The target is a universal stress protein from Pelotomaculum sp. PtaB.Bin104.

Target sequence: MYDKILVAFDNGNQSQKALDNAIKLARSLKSKISIVTSFNISDYTLSFGEVAVRKEIEDQTRSHIEEILKSAAEKVAQEGIEVNTEILYGTPGEAIAQYAKDKNVNLIVIGSNNRNAIGRMFLGSVSNYVVHHAQRPVLVIRE

Starting nanobody, numbered sequentially along the chain: QVQLVESGGGLVQPGRSLRLSCAASGYIFNFAYMAWYRQAPGKQRELVASIVGGNFTKYADSVKGRFTISRDNGKNTVYLQMNSLKPEDTAVYYCNVAGRSYWGQGTQVTVSS

Co-folded model of the target and the binder:
């Protein structure tokens, strides 16, 4: 039923819990896992005029994220689960929803992100977008 | 021109804590990559911790579990919380952005036995 599970991963506590839950599901369902992160470099404004400096920052950023995704993938692979990783560019919620459609993902597993100032759990902008716009089942991991 | 200003170093007893700060100035910048390095006398400069974005963090094995890197995007500042300090942590600590391109002047951390 859920042959392909997508985990939206940002290295935060909620996304770590989302990955742990996806591993449990994939073991029971004999599913594959795709671990994806979305990183929008435009959120980090660069004022340098030199292309080489911008490329250096982009390359370091990519390499750093790739190492963290590799470590997450190794955790999945240690459980005997087929896994791949991908860095998605652009607006995070849109990129995740489009990737799930393009790869025929059966289930999206994502964290709820944060609590408001009075401690109530709420969906962050990324998970809220995915819940409302992804045309795939979505499992939101709370707490 | 970008300037990096480290602060928060000092002399402390083993087991105590320090918090280092690195503020970027010159332009209003947010850097995707920021890192702390250290250099002990007679040794090469080594990576202590790095952060990409808000939470993609890495640590040297020797500090993992004791040190925490974080950033405040609103202040263009990166922090290094150093708990359970050891004499081996004695070094000049440097802030770095953009790999080889920008370094601060360093702040001395001395952990006396």
């Amino acid at each position: 039923m859920y042959d392909k599970i997508l985990v939206a991963f940002d290295n935060g506590n909620q996304s770590q819990k989302a990955l742990d839950n996806a591993i449990k599901l994939a073991r029971s369902l004999k599913s594959k896992i795709s671990i994806v992160t979305s990183f929008n470099i435009s959120d980090y404004t660069l004022s340098f005029g030199e292309v080489a400096v911008r490329k250096e920052i982009e390359d370091q950023t990519r390499s750093h994220i790739e190492e963290i995704l590799k470590s997450a993938a190794e955790k999945v692979a240690q459980e005997g689960i087929e896994v791949n990783t991908e860095i998605l560019y652009g607006t995070p919620g849109e990129a995740i929803a489009q990737y799930a459609k393009d790869k025929n993902v059966n289930l999206i597993v994502i964290g709820s992100n944060n609590r408001n100032a009075i401690g109530r759990m709420f969906l962050g902008s990324v998970s809220n977008y995915v819940v409302h716009h992804a045309q795939r089942p979505v499992l939101v991991i709370r707490e | 021109q970008v300037q990096l200003v480290e602060s928060g170093g000092g002399l402390v007893q083993p087991g105590r804590s320090l918090r280092l700060s690195c503020a970027a100035s010159g332009y209003i910048f947010n850097f995707a990559y920021m890192a702390w390095y250290r250099q002990a006398p007679g040794k090469q400069r080594e990576l202590v911790a790095s952060i990409v974005g808000g939470n993609f963090t890495k640590y040297a094995d020797s500090v993992k579990g004791r040190f925490t890197i974080s950033r405040d995007n609103g202040k263009n500042t990166v922090y290094l919380q150093m708990n359970s300090l050891k004499p081996e942590d004695t070094a000049v600590y440097y802030c770095n952005v953009a790999g080889r391109s920008y370094w601060g002047q360093g702040t001395q951390v001395t952990v006396s036995s």

All structures and binding outcomes here are model predictions, not laboratory measurements.

Does A32V + Y33I give the target a stronger predicted partner than the parent, the best design so far? In the binder's CDR1, Ala32 rests against target Phe39 and Tyr44, and Tyr33 against Gln60 and His64.

No, a far weaker one is predicted, and the parent stays. The model cannot place the mutant reliably. Losing the broad aromatic ring may be responsible, though either change could contribute.

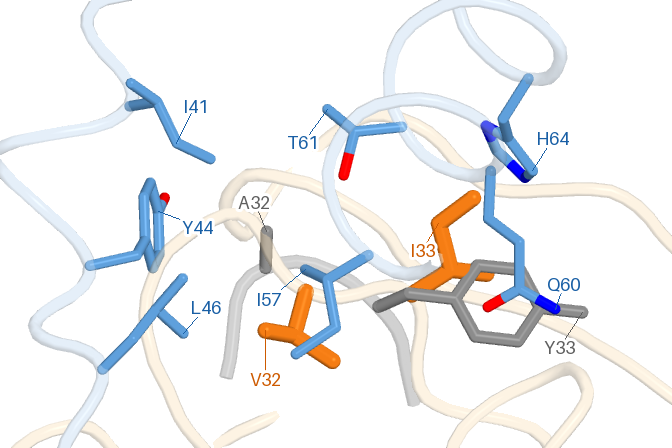
A32V + Y33I near target Tyr44, Gln60 and His64, with old side chains gray, new ones orange and target residues blue. Here and below, any dashes link polar atoms that lie close in one sampled model; a bond that most other predictions lack is treated as absent in the text.

What verdict would you give A98Q + Y102I for predicted binding? These CDR3 residues touch target Ile57 and Phe48, respectively.

Unfavourable: predicted binding falls sharply, with no dependable docking. Glutamine may crowd a tight spot, or isoleucine may cover Phe48 poorly.

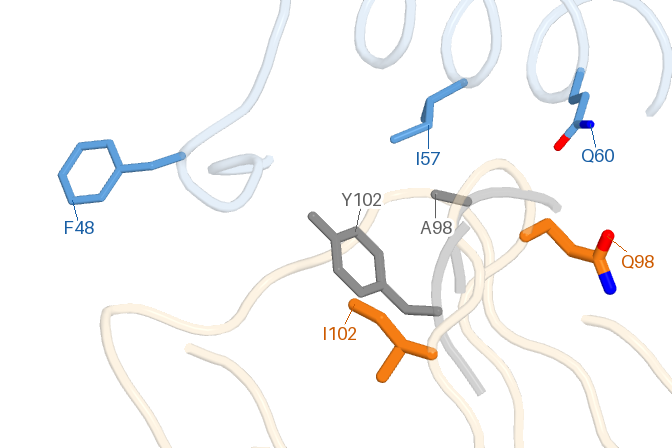
A98Q + Y102I with target Phe48, Ile57 and Gln60.

Does F31Y + G99S make a better predicted binder? Phe31 in CDR1 only grazes target Tyr44, Phe48 and Ile57, while Gly99 in CDR3 skims Glu56 and Gln60.

Yes, the model prefers it, and it becomes the parent. Tyr31 lies against target Asp43 and Tyr44, and Ser99 hydrogen-bonds to Glu56 and Gln60. Both new hydroxyls plausibly suit these polar surroundings, but their effects cannot be separated.

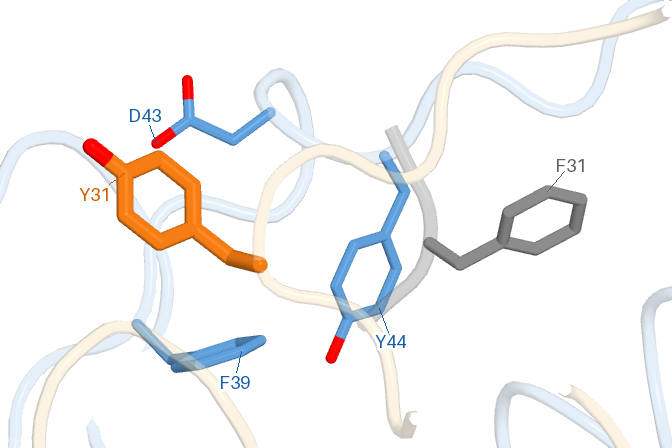
F31Y with target Phe39, Asp43 and Tyr44.

Is I51V + N55S + V97I + A98G likely to gain or lose affinity? In CDR2, Ile51 brushes target His64, and Asn55 hydrogen-bonds to Asp10 and Asn11. In CDR3, Val97 grazes target Ile57, and Ala98 now touches Glu56.

It is predicted to gain, and all four changes are carried forward. Ser55 bonds to the backbone of target Asp10 and keeps the link to Asn11. Ile97 reaches target Ile57 properly, while Val51 and Gly98 make only light contact. Better hydrophobic packing may help, though no change is tested alone.

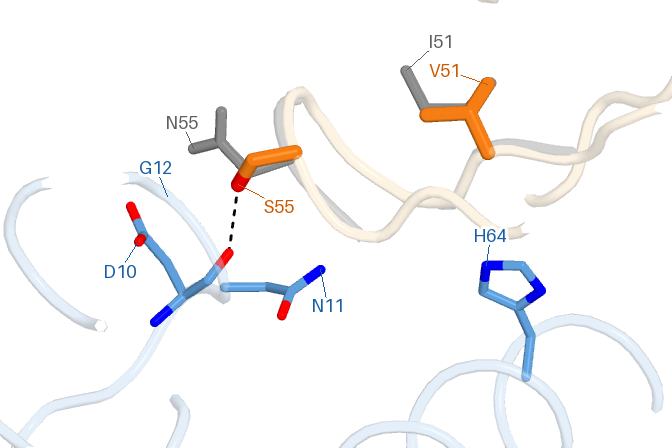
N55S + I51V with target Asp10, Asn11, Gly12 and His64.

Does I28T + G54E weaken or strengthen the predicted grip? Ile28 in CDR1 shares a backbone hydrogen bond with target Thr45, and Gly54 in CDR2 has no lasting contact.

It strengthens the modelled grip, making this mutant the parent. Neither new residue touches the target consistently, but binder residues 30 to 32 settle against target Tyr44. The benefit may come indirectly from loop positioning.

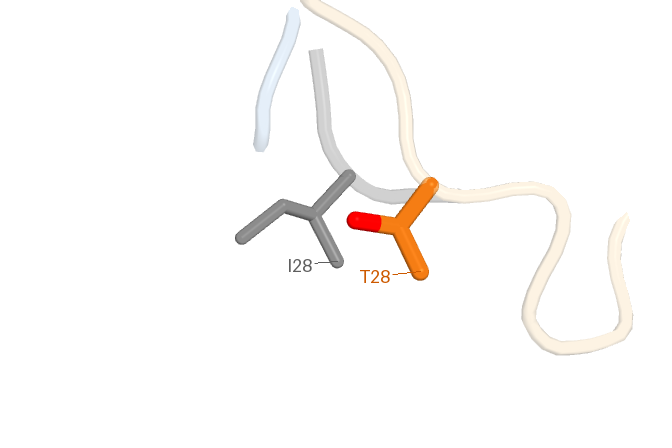
I28T, with no target residue close enough to draw.

Would G98N + S99Q offer the target a stronger predicted partner? Binder Gly98 skims target Glu56, Ile57 and Gln60, and Ser99 hydrogen-bonds to Glu56.

No, a much weaker one is expected, and the parent stands. No convincing complex forms, suggesting little room for larger side chains where CDR3 meets this helix.

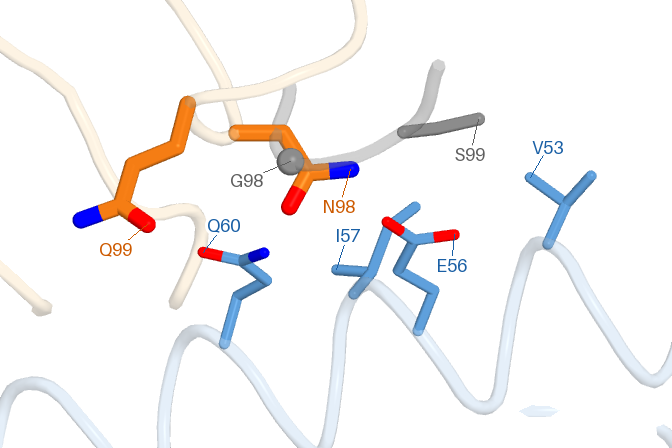
G98N + S99Q with target Val53, Glu56, Ile57 and Gln60.

How would you judge N30S + S55K + K58R + G98Y for predicted binding? On the binder, Asn30 touches target Tyr44, Ser55 bonds to Asp10 and Asn11, Lys58 forms a salt bridge with Glu67, and Gly98 lies near Ile57.

Unfavourably: computed binding drops steeply, and the placement is uncertain. Four changes obscure the cause, but tyrosine at 98 fits the suspicion of crowding.

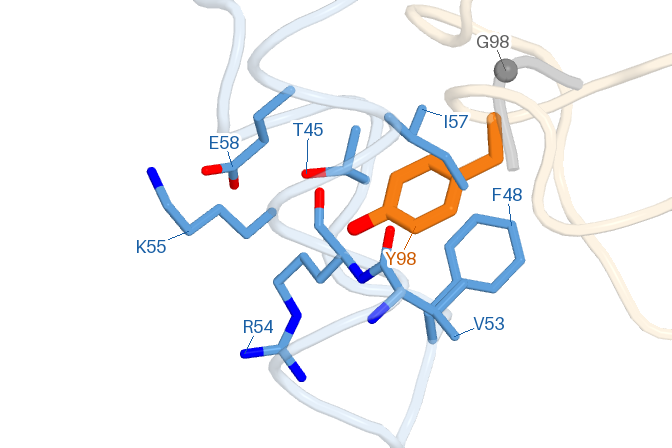
G98Y with target Phe48, Val53 and Ile57.

Is Y33S + S99W predicted to improve the binder? Its Tyr33 lies along target Gln60, Thr61 and His64, hydrogen-bonding to the first two, and its Ser99 bonds to Glu56.

No, it is predicted to be far worse, with no reliable binding position. Serine probably leaves a gap along the helix, while tryptophan may be too bulky for its site.

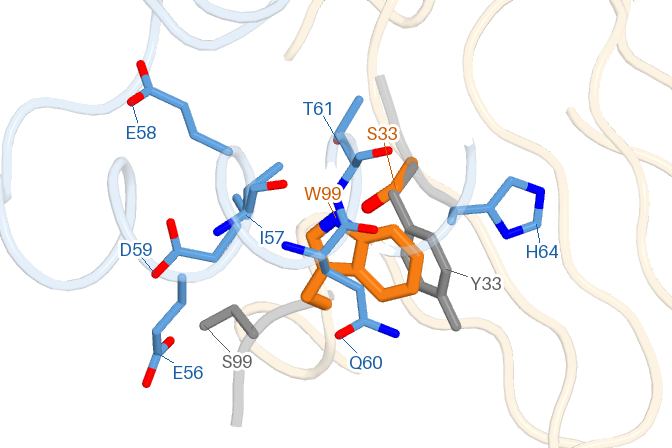
Y33S + S99W with target Glu56, Gln60, Thr61 and His64.

Should V51R + F56N be expected to gain or lose affinity? Binder Val51 just reaches target His64, while Phe56 nestles among Asp10, Asn11, Thr37, Ile65 and Ile68.

A large loss is expected, and the model settles on no trustworthy complex. Polar asparagine seems a poor match for the two isoleucines, and arginine could disturb the binder's own packing.

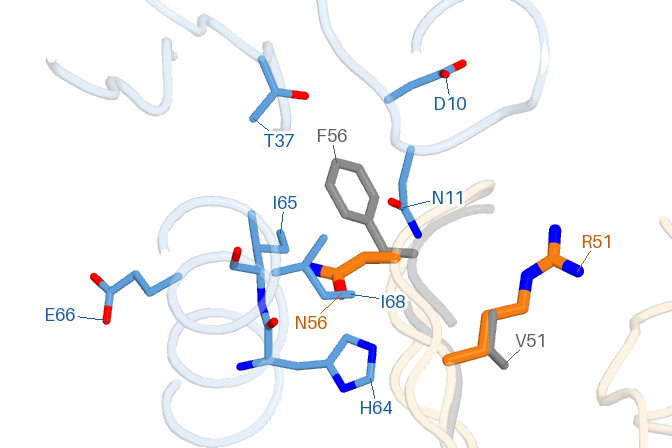
V51R + F56N with target Asp10, Thr37, His64, Ile65 and Ile68.

Will S55H + R100Y loosen or tighten the modelled grip? Binder Ser55 bonds to target Asp10 and Asn11, and Arg100 only brushes Glu56.

It loosens the predicted grip greatly. His55 lies against target residues 10 to 12 but lacks the Asp10 hydrogen bond, and Tyr100 remains peripheral. Binder Val2 and Ile97 leave target Phe48, and Asn30 leaves Tyr44, hinting at a wider shift.

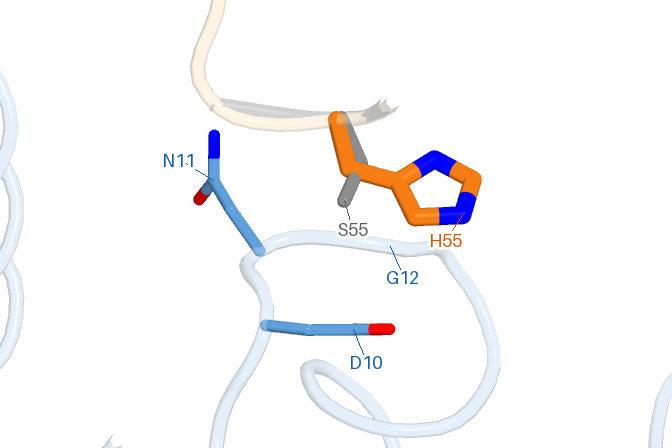
S55H with target Asp10, Asn11 and Gly12.

Could Y31R + S55K + F56L + S99G be a stronger predicted partner than the parent? Binder Tyr31 contacts target Phe39 and Tyr44, Ser55 bonds to Asp10 and Asn11, Phe56 sits against Ile65 and Ile68, and Ser99 bonds to Glu56.

No, it is predicted to be weaker. Arg31 and Lys55 form salt bridges with target Asp43 and Asp10, and Leu56 keeps most of phenylalanine's contacts. The new charge pairs apparently cannot offset the losses, which include position 31's packing on target Tyr44 and position 99's hydrogen bond.

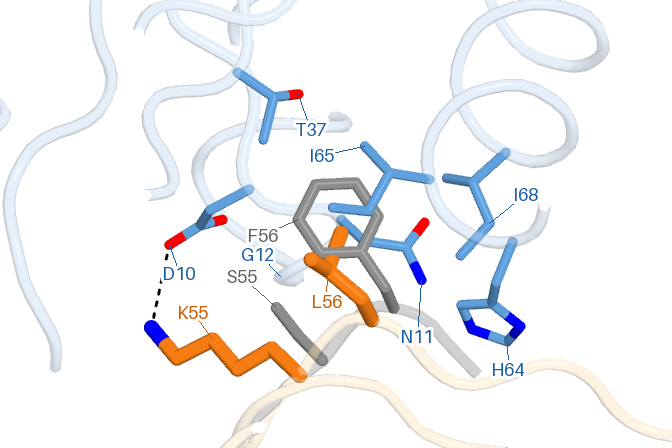
F56L + S55K with target Asp10, Asn11, Ile65 and Ile68.

What is your verdict on Y33N + F56L for predicted binding? Binder Tyr33 covers target Gln60, Thr61 and His64, and Phe56 adjoins Ile65 and Ile68.

Unfavourable: predicted binding plunges, and docking is unreliable. Since the previous mutant docks with Leu56, suspicion falls mainly on the loss of Tyr33.

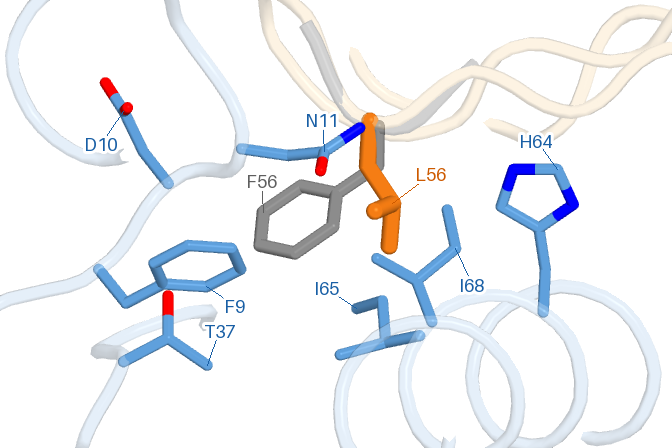
F56L with target Asp10, Thr37, Ile65 and Ile68.

Does I97L + Y102M yield a better predicted binder? In CDR3, Ile97 presses on target Phe48 and Ile57, and Tyr102 on Phe48 and Val53.

No, it is about the same in the model, so the parent stays. Leu97 makes lighter contact, but Met102 keeps both of tyrosine's partners. This patch seems to accept more than one hydrophobic shape.

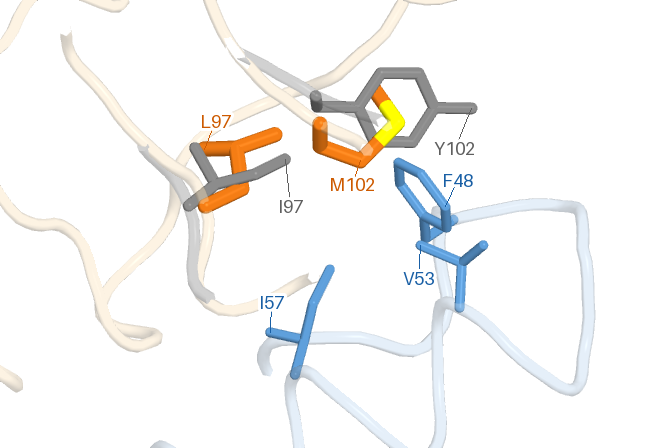
I97L + Y102M with target Phe48, Val53 and Ile57.

Is A32V + R100G likely to raise or lower affinity? Binder Ala32 rests on target Tyr44, and Arg100 grazes Glu56.

It is predicted to lower it. Val32 keeps target Tyr44 and adds Ile57, while Gly100 stays marginal, so the contacts do not explain the decline. The mutant still docks, suggesting that Y33I is the more disruptive half of the first mutant.

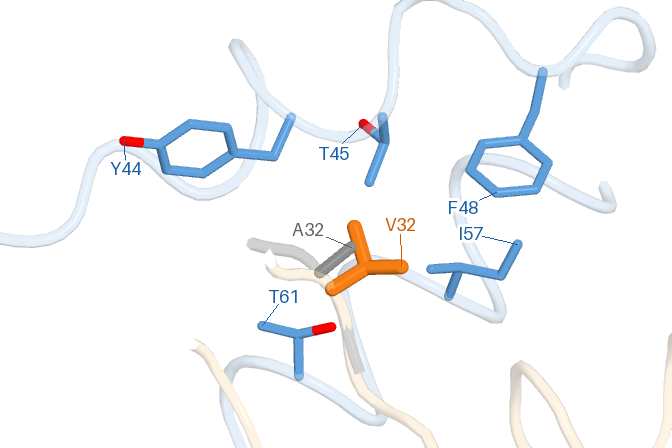
A32V with target Tyr44, Phe48 and Ile57.

Does S50I + S55D weaken or strengthen the computed grip? In CDR2, Ser50 hydrogen-bonds to target His64, and Ser55 to Asp10 and Asn11.

It weakens the predicted grip severely, and the binder sits differently. Ile50 meets target Ile57 instead, and Asp55 finds no stable partner. Isoleucine cannot replace the hydroxyl's bond, and aspartate may be repelled by target Asp10.

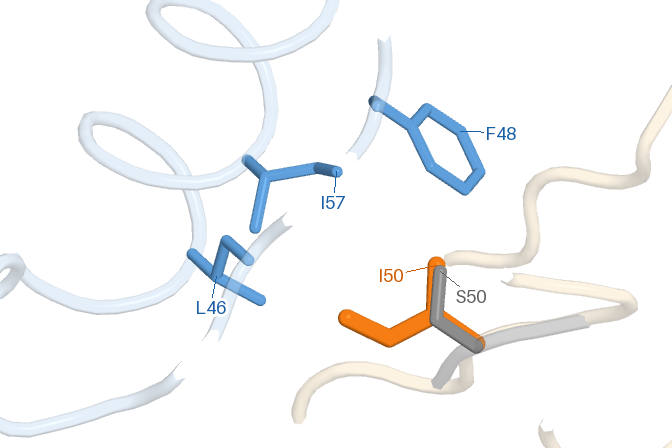
S50I with target Leu46, Phe48 and Ile57.

Would S101L + Y102D give the target a stronger predicted partner? Binder Ser101 has no persistent contact, while Tyr102 lies on target Phe48 and Val53.

No, a far weaker one is predicted. Neither new residue engages the target, binder Val2 loses Phe48, and Tyr31 loses Phe39 and Tyr44. Unlike methionine, charged aspartate probably suits this hydrophobic patch badly.

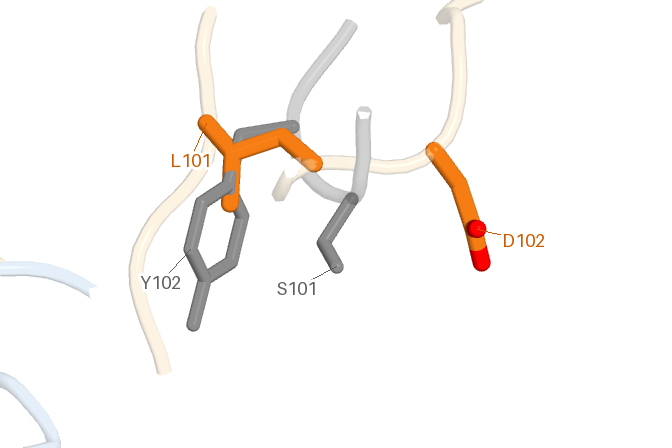
S101L + Y102D, with no target residue close enough to draw.

How would you rate S50T + S55Y for predicted binding? The two binder serines hydrogen-bond to target His64 and to the Asp10–Asn11 loop, respectively.

Unfavourably: modelled binding falls a long way, with no credible docking. Both sites may prefer serine's compact shape, although either change could dominate.

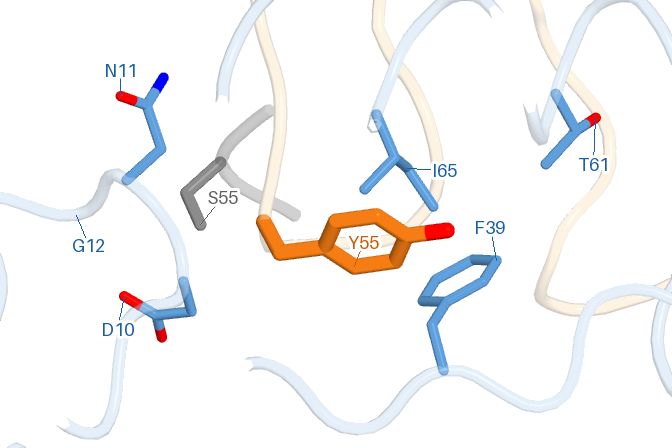
S55Y with target Asp10, Asn11, Gly12 and Phe39.

The best design overall carries I28T + F31Y + I51V + G54E + N55S + V97I + A98G + G99S. It has a confidently modelled interface and is predicted to bind far better than the start.

Its sequence: QVQLVESGGGLVQPGRSLRLSCAASGYTFNYAYMAWYRQAPGKQRELVASVVGESFTKYADSVKGRFTISRDNGKNTVYLQMNSLKPEDTAVYYCNIGSRSYWGQGTQVTVSS

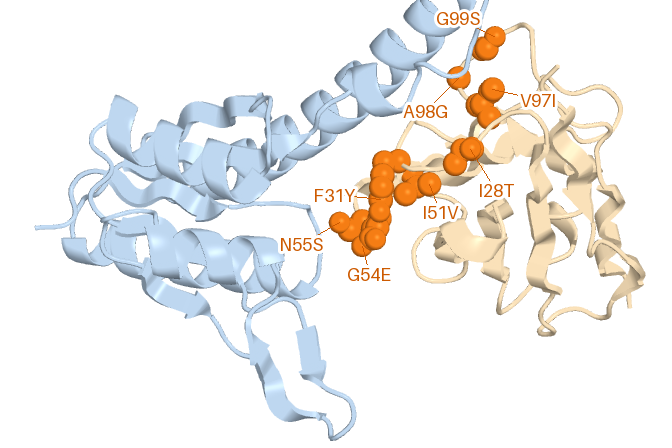
The final complex, with the target pale blue, the binder pale orange and side chains that differ from the start as orange spheres.

For this target, the predictions favor aromatic anchors on the binder: Tyr33 along target Gln60, Thr61 and His64, Phe56 against Ile65 and Ile68, and Tyr31 against Phe39 and Tyr44. Binder Val52 adds packing on target Phe39 and Ile65, and Lys58 pairs with Glu67. The target patch of Phe48, Val53 and Ile57 suits hydrophobic side chains at binder positions 97 and 102.

The predictions also favor small residues: glycine at 98, and serines at 50, 55 and 99 that hydrogen-bond to target His64, the Asp10 backbone and Glu56, respectively. They argue against replacing Tyr33, adding bulk at 98 or 99, putting a polar residue at 56 or an acid at 55 or 102, and trading packing for salt bridges. Because every mutant combines changes, each of these preferences remains an inference.